User: Which surface of RsaL, a DNA-binding repressor of virulence genes from Pseudomonadota, does this antibody Fv cover?

Target: MGKLFNELMEGMQALELHLQGKITLKTTVVEVPDPIVITPEEVKAIRQKLNLSQAVFARKLHTSVRTYQGWEQGRTKPNPQAVLLLKMVEKSPKTFEQIASI

Starting design: VH: EVQLVESGGGVVQPGRSLRLSCAASGFTFSDYFMHWVRQAPGKGLEWVAVIRDDGSKKYYADSVKGRFTISRDNSKSTLYLQMNNLRAEDTAVYYCAREGKGYDDGNEFIIDALEYWGQGTLVTVSS VL: QSVLTQPPSVSAAPGQKVTISCSGSSSDIADAYISWYQQLPGTAPKLLIYDNNKRPSGIPDRFSGSKSGTSATLGITGLQTGDEADYYCGTILVSSNRAVFGGGTKLTVL

The predicted pose of the binder on its target:
Amino acid sequence: MGKLFNELMEGMQALELHLQGKITLKTTVVEVPDPIVITPEEVKAIRQKLNLSQAVFARKLHTSVRTYQGWEQGRTKPNPQAVLLLKMVEKSPKTFEQIASI
Amino acid sequence: EVQLVESGGGVVQPGRSLRLSCAASGFTFSDYFMHWVRQAPGKGLEWVAVIRDDGSKKYYADSVKGRFTISRDNSKSTLYLQMNNLRAEDTAVYYCAREGKGYDDGNEFIIDALEYWGQGTLVTVSS
Amino acid sequence: QSVLTQPPSVSAAPGQKVTISCSGSSSDIADAYISWYQQLPGTAPKLLIYDNNKRPSGIPDRFSGSKSGTSATLGITGLQTGDEADYYCGTILVSSNRAVFGGGTKLTVL
């Protein structure tokens, strides 16, 4: 409870300083969200819940099968944009259909 | 500079056990899949085992499955190979190798190769 | 026994070109990315080529790689006596999470 309040107050202070044109992101108290991360097991679980092969899922995500397989095996980490995409697909099948149609 | 230094080799009798170590430096050890590869005297390279960067998945060549155990301690940047029930055909130089991974503008990409190798440690299984 | 087959030996004179073949015995090799390793006498293997045709930093461009279907080739031009070594092709098989190597090719520079 106190920790959450302090983090909120720190974020508001950083916004105020930004509006004054006084800060760089590196030198101010800015509320920093936790990094968006995903495990290889979570990546696999998203695909399996959709009942898709690696090849089909990778194609629908507009990425190569080899890149996607590396994520599931933990050989490479998806970049932050790919993690966000995977998490959005997990939350909404409609989001997945929209991405696949592009 | 990436360095891999194997140790723990020696002469042992068949049926005995031996534990190899590989000390890693010059890179973030916990970011990489690690392999053991062996080479019998006068012979070619034979892949032995691989372990995932967090240690949660392990895969073995059929020739060593059930006898050898790959492991890692990321806090010590060290890879291990526990070799049980050793046989004469296990006689080889054992190499520690780091699986490749590339970076481009913060994005990781796969390198399907063993990018860096240690100098090896000799295991001789002889009666 | 090896999934990847190499000739046991090749030879050529200094200054000449040589090629070393690497042939797959499994359909999994058609989709694989081939690497090549040089092992000088008494030393550990060293990566020469990755992803079929890419050179790590510090590898001179007289070393080249190519792949067509299940067959890969290492080319070496301007042969030097210091190129005398064993050469291995290899890959990481995605379907089984294991590395595999060819049987090796001994290059003699005469």

Reply: It covers a helical stretch from Arg66 to Gln73, the following loop from Gly74 to Asn79, and Pro40 and Glu41 on another helix. Arg66, Arg75 and Lys77 give the patch a positive character. Every structure and binding outcome here comes from computation, not experiment. Binder residues carry VH or VL and are numbered sequentially along each chain; all others are the target's.

User: The first candidate is VH F109Q, where the phenylalanine grazes Thr76. Weaker or stronger?

Reply: Neither, by prediction. Glutamine only brushes Thr67 and Thr76, so little seems gained or lost.

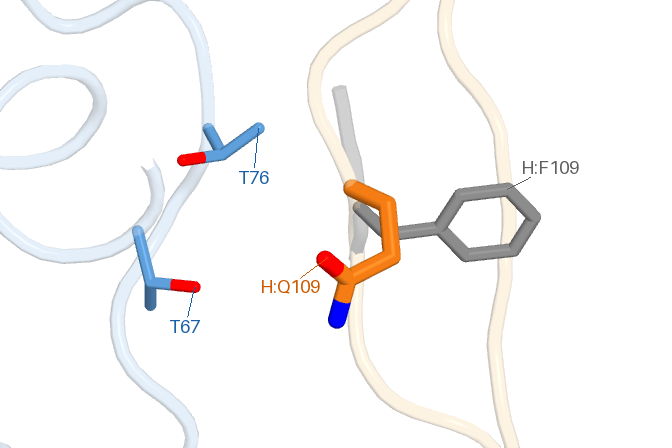
VH F109Q near Thr67 and Thr76, with the old side chain gray, the new one orange and target residues blue. Only one of the repeated predictions is pictured each time, with dashes for its possible hydrogen bonds; some don't hold up in repeat predictions, and the text doesn't count them.

User: VH Arg52 rests on Pro40 and forms a salt bridge with Glu41. With VH R52N, is binding tighter, looser or the same?

Reply: Looser, in the prediction. No reliable binding arrangement emerges. Asparagine is short and neutral, so it probably cannot replace either contact.

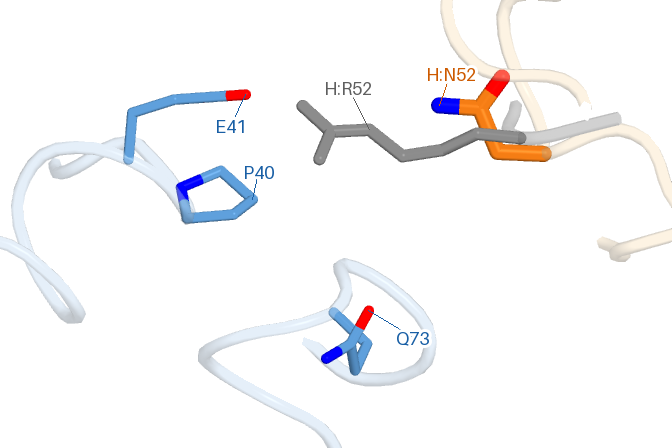
VH R52N with Pro40, Glu41 and Gln73.

User: What is the impact of pairing VH F109Q, beside Thr76, with VL A32G, where alanine makes no lasting contact?

Reply: Negligible, most likely. The glutamine again skims Thr67 and Thr76, and the glycine makes no lasting contact either, suggesting both are peripheral here. VH Glu99 gains packing on Arg75 without evident benefit.

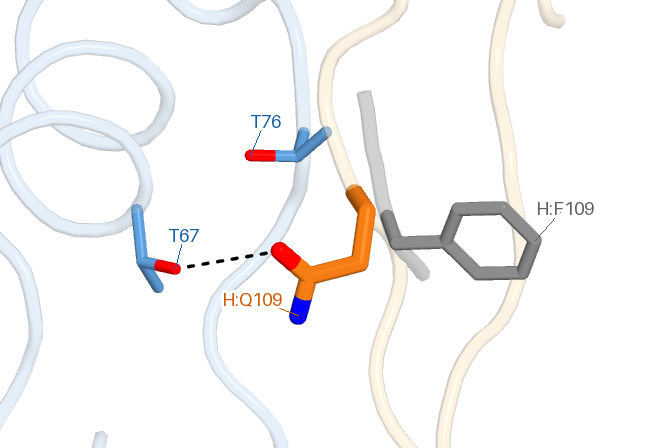
VH F109Q near Thr67 and Thr76.

User: VH Asn107 hydrogen-bonds to Asn79. Where does VH N107K land relative to the running best, still the starting design?

Reply: Far below it in predicted binding, with no dependable placement on the target. Lysine likely forfeits that bond while bringing positive charge to an already positive surface.

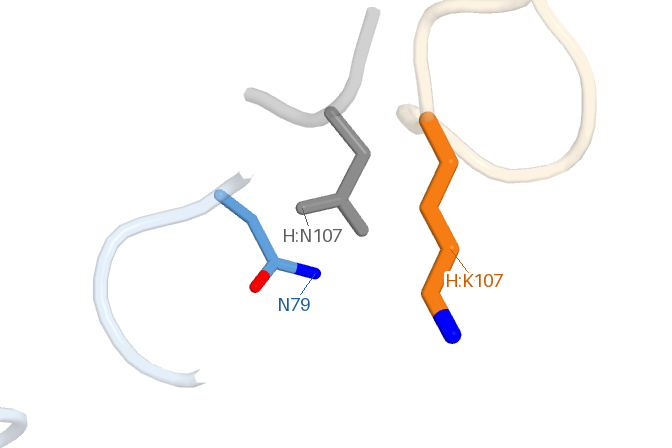
VH N107K beside Asn79.

User: VH Asp53 grazes Gly74, and VH Ile110 lies against Arg66 and Gly70. Would VH D53S with VH I110P make the binder better?

Reply: Probably, yes, and this becomes the running best. The serine still only grazes Gly74. The proline packs on Gly70 and Arg75, and its backbone hydrogen-bonds to Arg66. VH Asp31 gains a salt bridge with Lys77, VH Asn107 meets Thr67, and VH Phe109 meets Arg66. Meanwhile VH Asp112 loses its bridge to Arg66, and VL Val94 lets go of Gln69 and Gln73. Proline may stiffen CDR-H3 in a useful shape, though this candidate cannot separate the two edits.

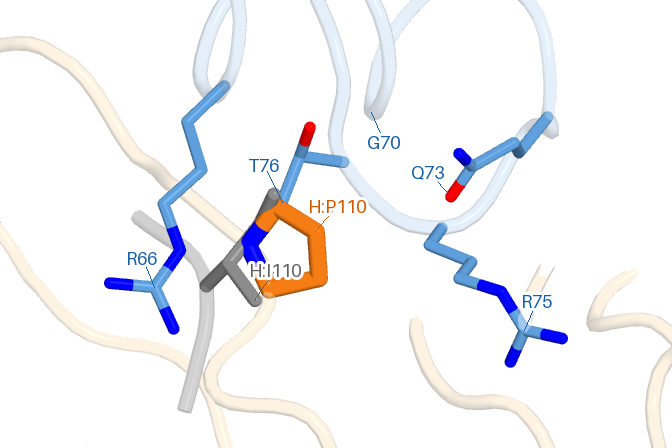
VH I110P with Arg66, Gly70, Gln73, Arg75 and Thr76.

User: VL Ile92 hardly reaches Arg75. Is the binder with VL I92V weaker or stronger?

Reply: Neither, as modelled. Valine makes the same faint contact, so the missing carbon apparently matters little.

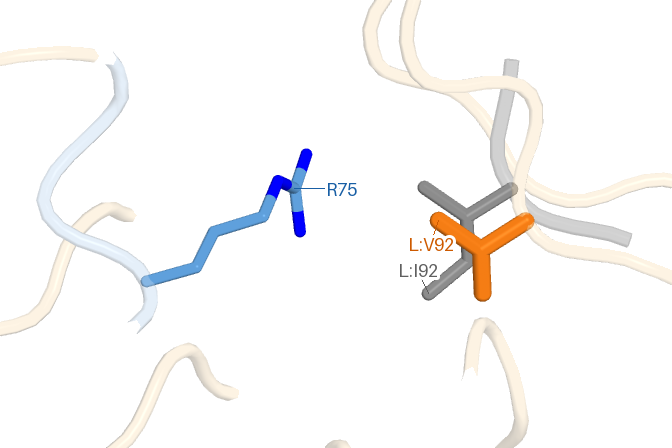
VL I92V near Arg75.

User: VH Phe109 now leans on Arg66. What is the verdict on VH F109Q in this setting?

Reply: Tighter, by prediction, and it joins the running best. Glutamine keeps the Arg66 packing and hydrogen-bonds to Thr67. VH Asp112 regains its Arg66 bridge, although VH Pro110 slips off Arg75. The altered loop probably brings the amide within reach of a partner, so a previously neutral edit now helps.

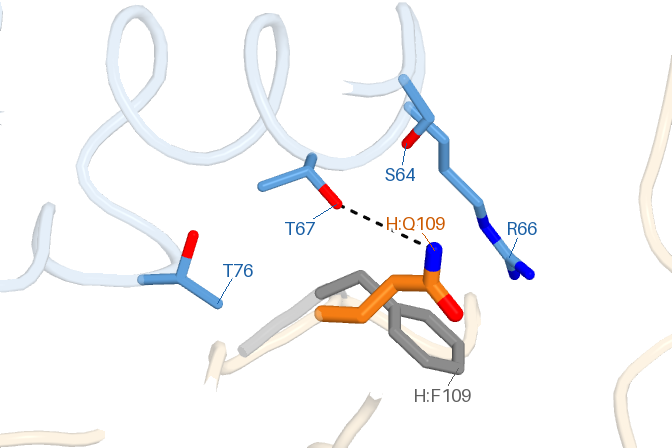
VH F109Q with Ser64, Arg66, Thr67 and Thr76.

User: How would you describe the impact of VH D112Y, which replaces the aspartate bridging to Arg66?

Reply: Positive, most likely, giving a new running best. Tyrosine hydrogen-bonds to Gln73 and packs against Gln73 and Arg75. VH Pro110 returns to Arg75, and VL Val94 trades packing on Gln73 for a backbone hydrogen bond to it. VH Lys101 leaves Thr76, and VH Glu108 loses its bond to the Lys77 backbone. A broad ring with a polar tip seems worth more here than the salt bridge.

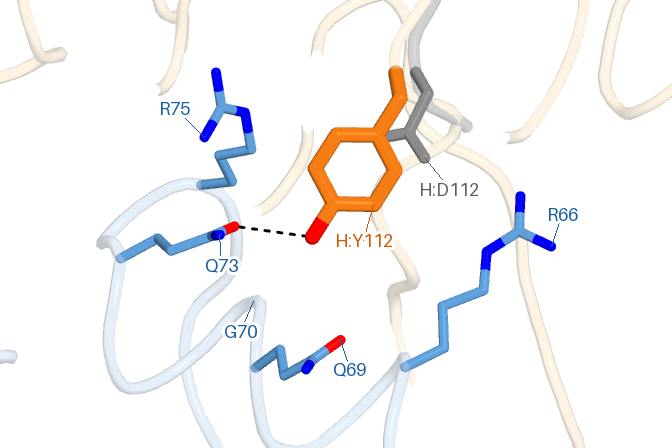
VH D112Y with Arg66, Gln69, Gly70, Gln73 and Arg75.

User: VH Phe33, in CDR-H1, covers Gly74 and Arg75. Where does VH F33E land?

Reply: Far below the running best in the prediction, with no convincing complex. A negative charge might seem to suit Arg75, but glutamate probably cannot replace a flat ring lying over the backbone exposed at Gly74.

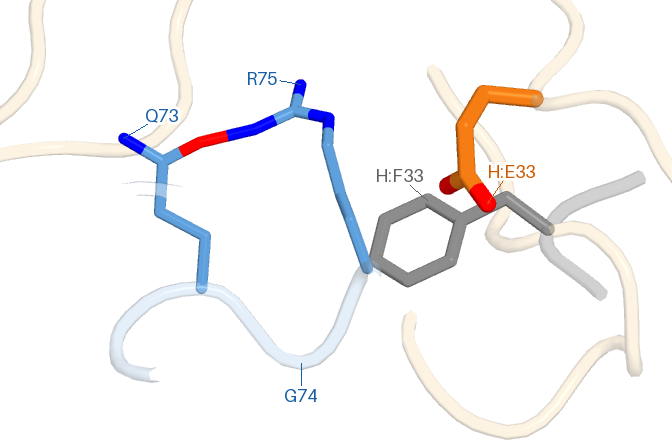
VH F33E with Gln73, Gly74 and Arg75.

User: VH Pro110 contacts Arg66, Gly70 and Arg75, while VH Tyr112 holds Gln73 and Arg75. Would VH P110I with VH Y112R be better?

Reply: Probably not; it looks far worse. Isoleucine keeps the backbone bond to Arg66 and packs only on Arg75. The arginine loses the tyrosine's contacts and sits near Arg66, where like charges may repel. VH Gln109 also comes off Arg66, while VH Glu108 recovers its Lys77 backbone bond. Either edit could be responsible.

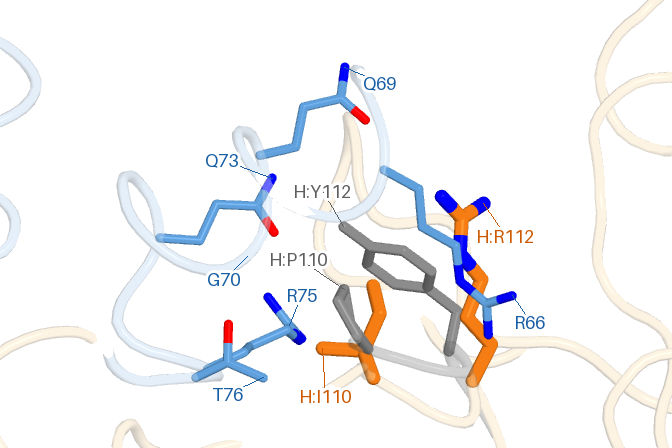
VH P110I and VH Y112R with Arg66, Gln69, Gly70, Gln73, Arg75 and Thr76.

User: Weaker or stronger with VH P110I alone, replacing that same proline?

Reply: Much weaker, by prediction. Isoleucine retains the Arg66 backbone bond and packs on Gly70 and Arg75, but VH Tyr112 loses its hold on Gln73 and Arg75. VH Glu108 bonding to the Lys77 backbone and VL Val94 packing on Gln73 do not compensate. This isolates the proline's value, which probably lies in shaping the loop for its neighbours.

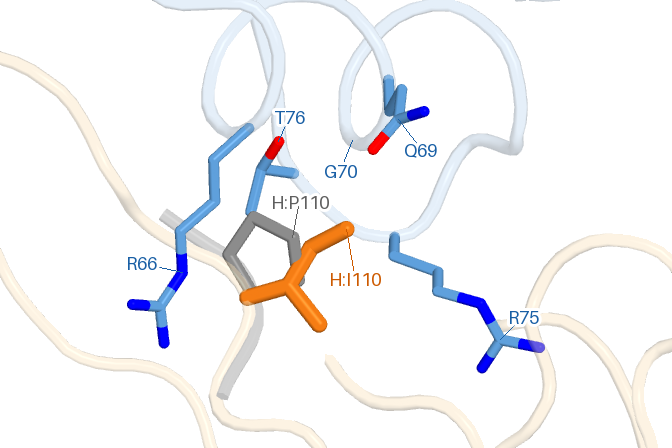
VH P110I with Arg66, Gln69, Gly70, Arg75 and Thr76.

User: And the verdict on VH P110G, removing the ring that rests on Arg66, Gly70 and Arg75?

Reply: Looser, as computed. Glycine keeps only the backbone bond to Arg66. VH Tyr112 stops packing on Gln73, though VH Glu108 again bonds to the Lys77 backbone. With both isoleucine and glycine falling short, proline's rigidity appears to matter more than bulk.

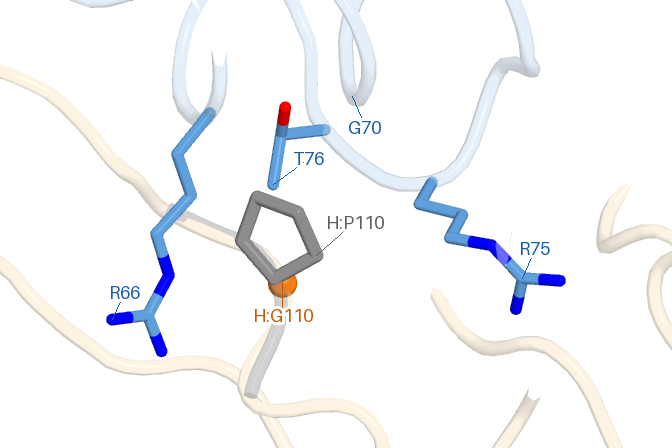
VH P110G with Arg66, Gly70, Arg75 and Thr76.

User: VH Phe33 sits on Gly74 and Arg75, and VL Asn97 hydrogen-bonds to Arg75. What impact does VH F33D with VL N97V have?

Reply: Strongly negative, most likely, and no trustworthy arrangement is found. Aspartate lacks the ring, and valine's side chain cannot hydrogen-bond, so Arg75 may lose two partners. Their separate costs are unknown.

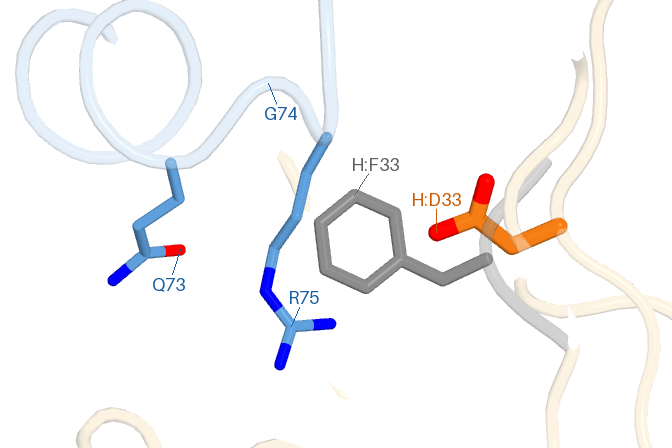
VH F33D with Gln73, Gly74 and Arg75.

User: VH Glu99 forms a salt bridge with Arg75, and VL Tyr33 packs against Arg66. Where does VH E99D with VL Y33G land?

Reply: Below the running best, by prediction. Aspartate preserves the bridge and packs on Arg75, whereas glycine scarcely reaches Arg66. VH Tyr112 picks up Arg66 and VH Lys101 picks up Thr76. The missing VL ring is a plausible cause, but neither edit is isolated.

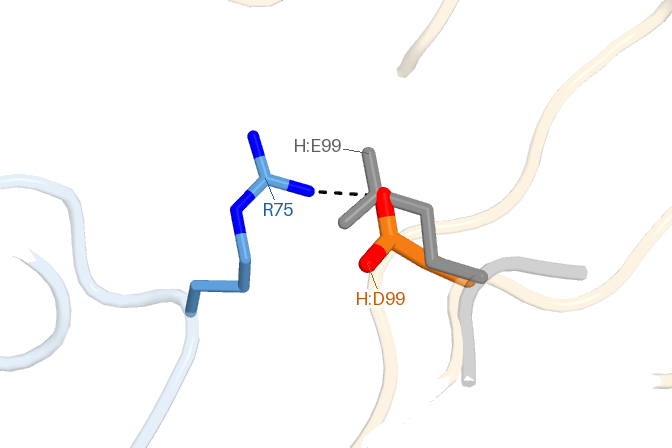
VH E99D beside Arg75.

User: Would VH F33D with VL Y33E help, replacing the ring on Gly74 and Arg75 and the ring on Arg66?

Reply: Probably not; it looks far worse, and the model cannot place the binder reliably. Complementary charge apparently fails to replace aromatic packing, although the pairing hides each edit's share.

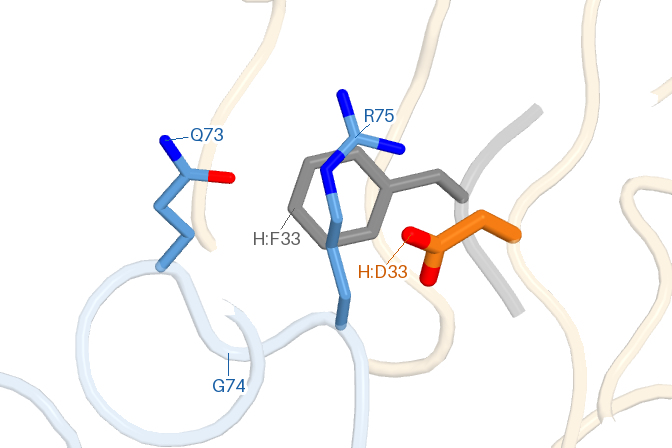
VH F33D near Gln73, Gly74 and Arg75.

User: Weaker or stronger with VH F33G, which takes the ring off Gly74 and Arg75 without adding charge?

Reply: Much weaker, as modelled. Glycine makes no lasting contact. VH Arg52 gains packing on Gly74 and a bond to the Gln73 backbone, and VH Lys101 meets Thr76, without rescuing the design. Losing the ring thus seems the common problem at this position.

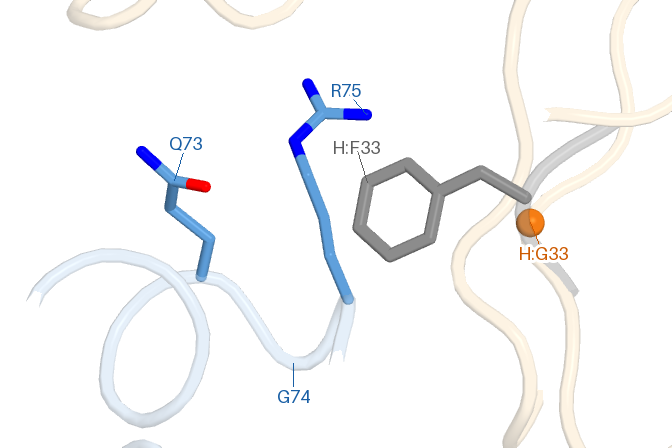
VH F33G with Gln73, Gly74 and Arg75.

User: VH Glu108 rests against Thr76. Is VH E108T tighter, looser or the same?

Reply: About the same, by prediction, so glutamate stays. Threonine only skims Thr67, Thr76 and Lys77, suggesting that neither the charge nor the length contributes much.

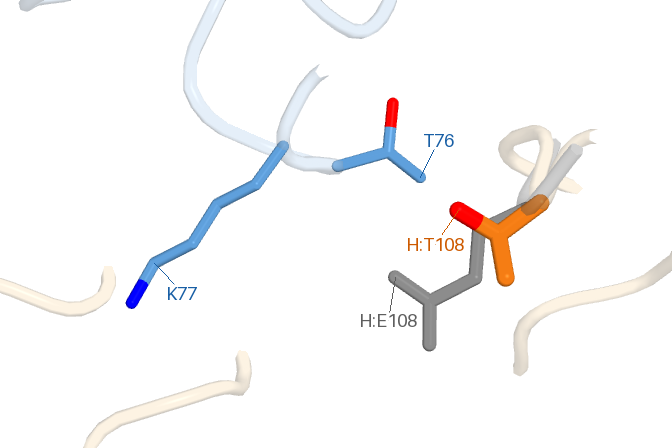
VH E108T with Thr76 and Lys77.

User: VL Val94 hydrogen-bonds to Gln73 through its backbone. How would you describe the impact of VL V94N?

Reply: Negligible, most likely, so valine stays. Asparagine hydrogen-bonds to both Gln69 and Gln73; the contacts do not explain why this brings no gain.

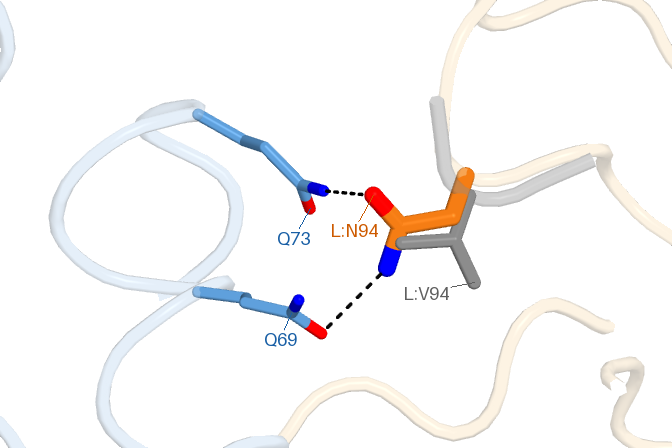
VL V94N with Gln69 and Gln73.

User: Which design is best overall?

Reply: The one carrying VH D53S, F109Q, I110P and D112Y. It is predicted to bind far better than the start, with a confidently modelled interface.

Final design: VH: EVQLVESGGGVVQPGRSLRLSCAASGFTFSDYFMHWVRQAPGKGLEWVAVIRSDGSKKYYADSVKGRFTISRDNSKSTLYLQMNNLRAEDTAVYYCAREGKGYDDGNEQPIYALEYWGQGTLVTVSS VL: QSVLTQPPSVSAAPGQKVTISCSGSSSDIADAYISWYQQLPGTAPKLLIYDNNKRPSGIPDRFSGSKSGTSATLGITGLQTGDEADYYCGTILVSSNRAVFGGGTKLTVL

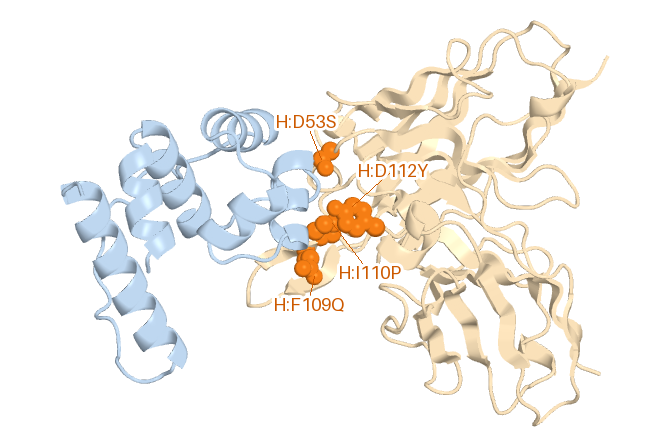
The final complex, with the target pale blue, the binder pale orange and side chains that differ from the start as orange spheres.

User: What does this target want from a binder?

Reply: The predictions favor surrounding Arg75 with an aromatic ring at VH 33, a rigid proline at VH 110, and a tyrosine at VH 112 that also bonds to Gln73. Alongside that proline, they favor glutamine at VH 109, which in the final model packs on Arg66 and hydrogen-bonds to Ser64 and Thr67. At the edges, they favor long, positive VH Arg52 for Glu41 and neutral, polar VH Asn107 for Asn79.

The final model also pairs VH Asp31 with Lys77, VH Glu99 and VL Asn97 with Arg75, and VL Tyr33 and VL Asp51 with Arg66, though no candidate isolates their contributions. VH 108, VL 92 and VL 94 tolerate the replacements tried. The predictions argue against removing the VH 33 ring, even for an acid, replacing the proline, or adding positive charge near this already basic surface.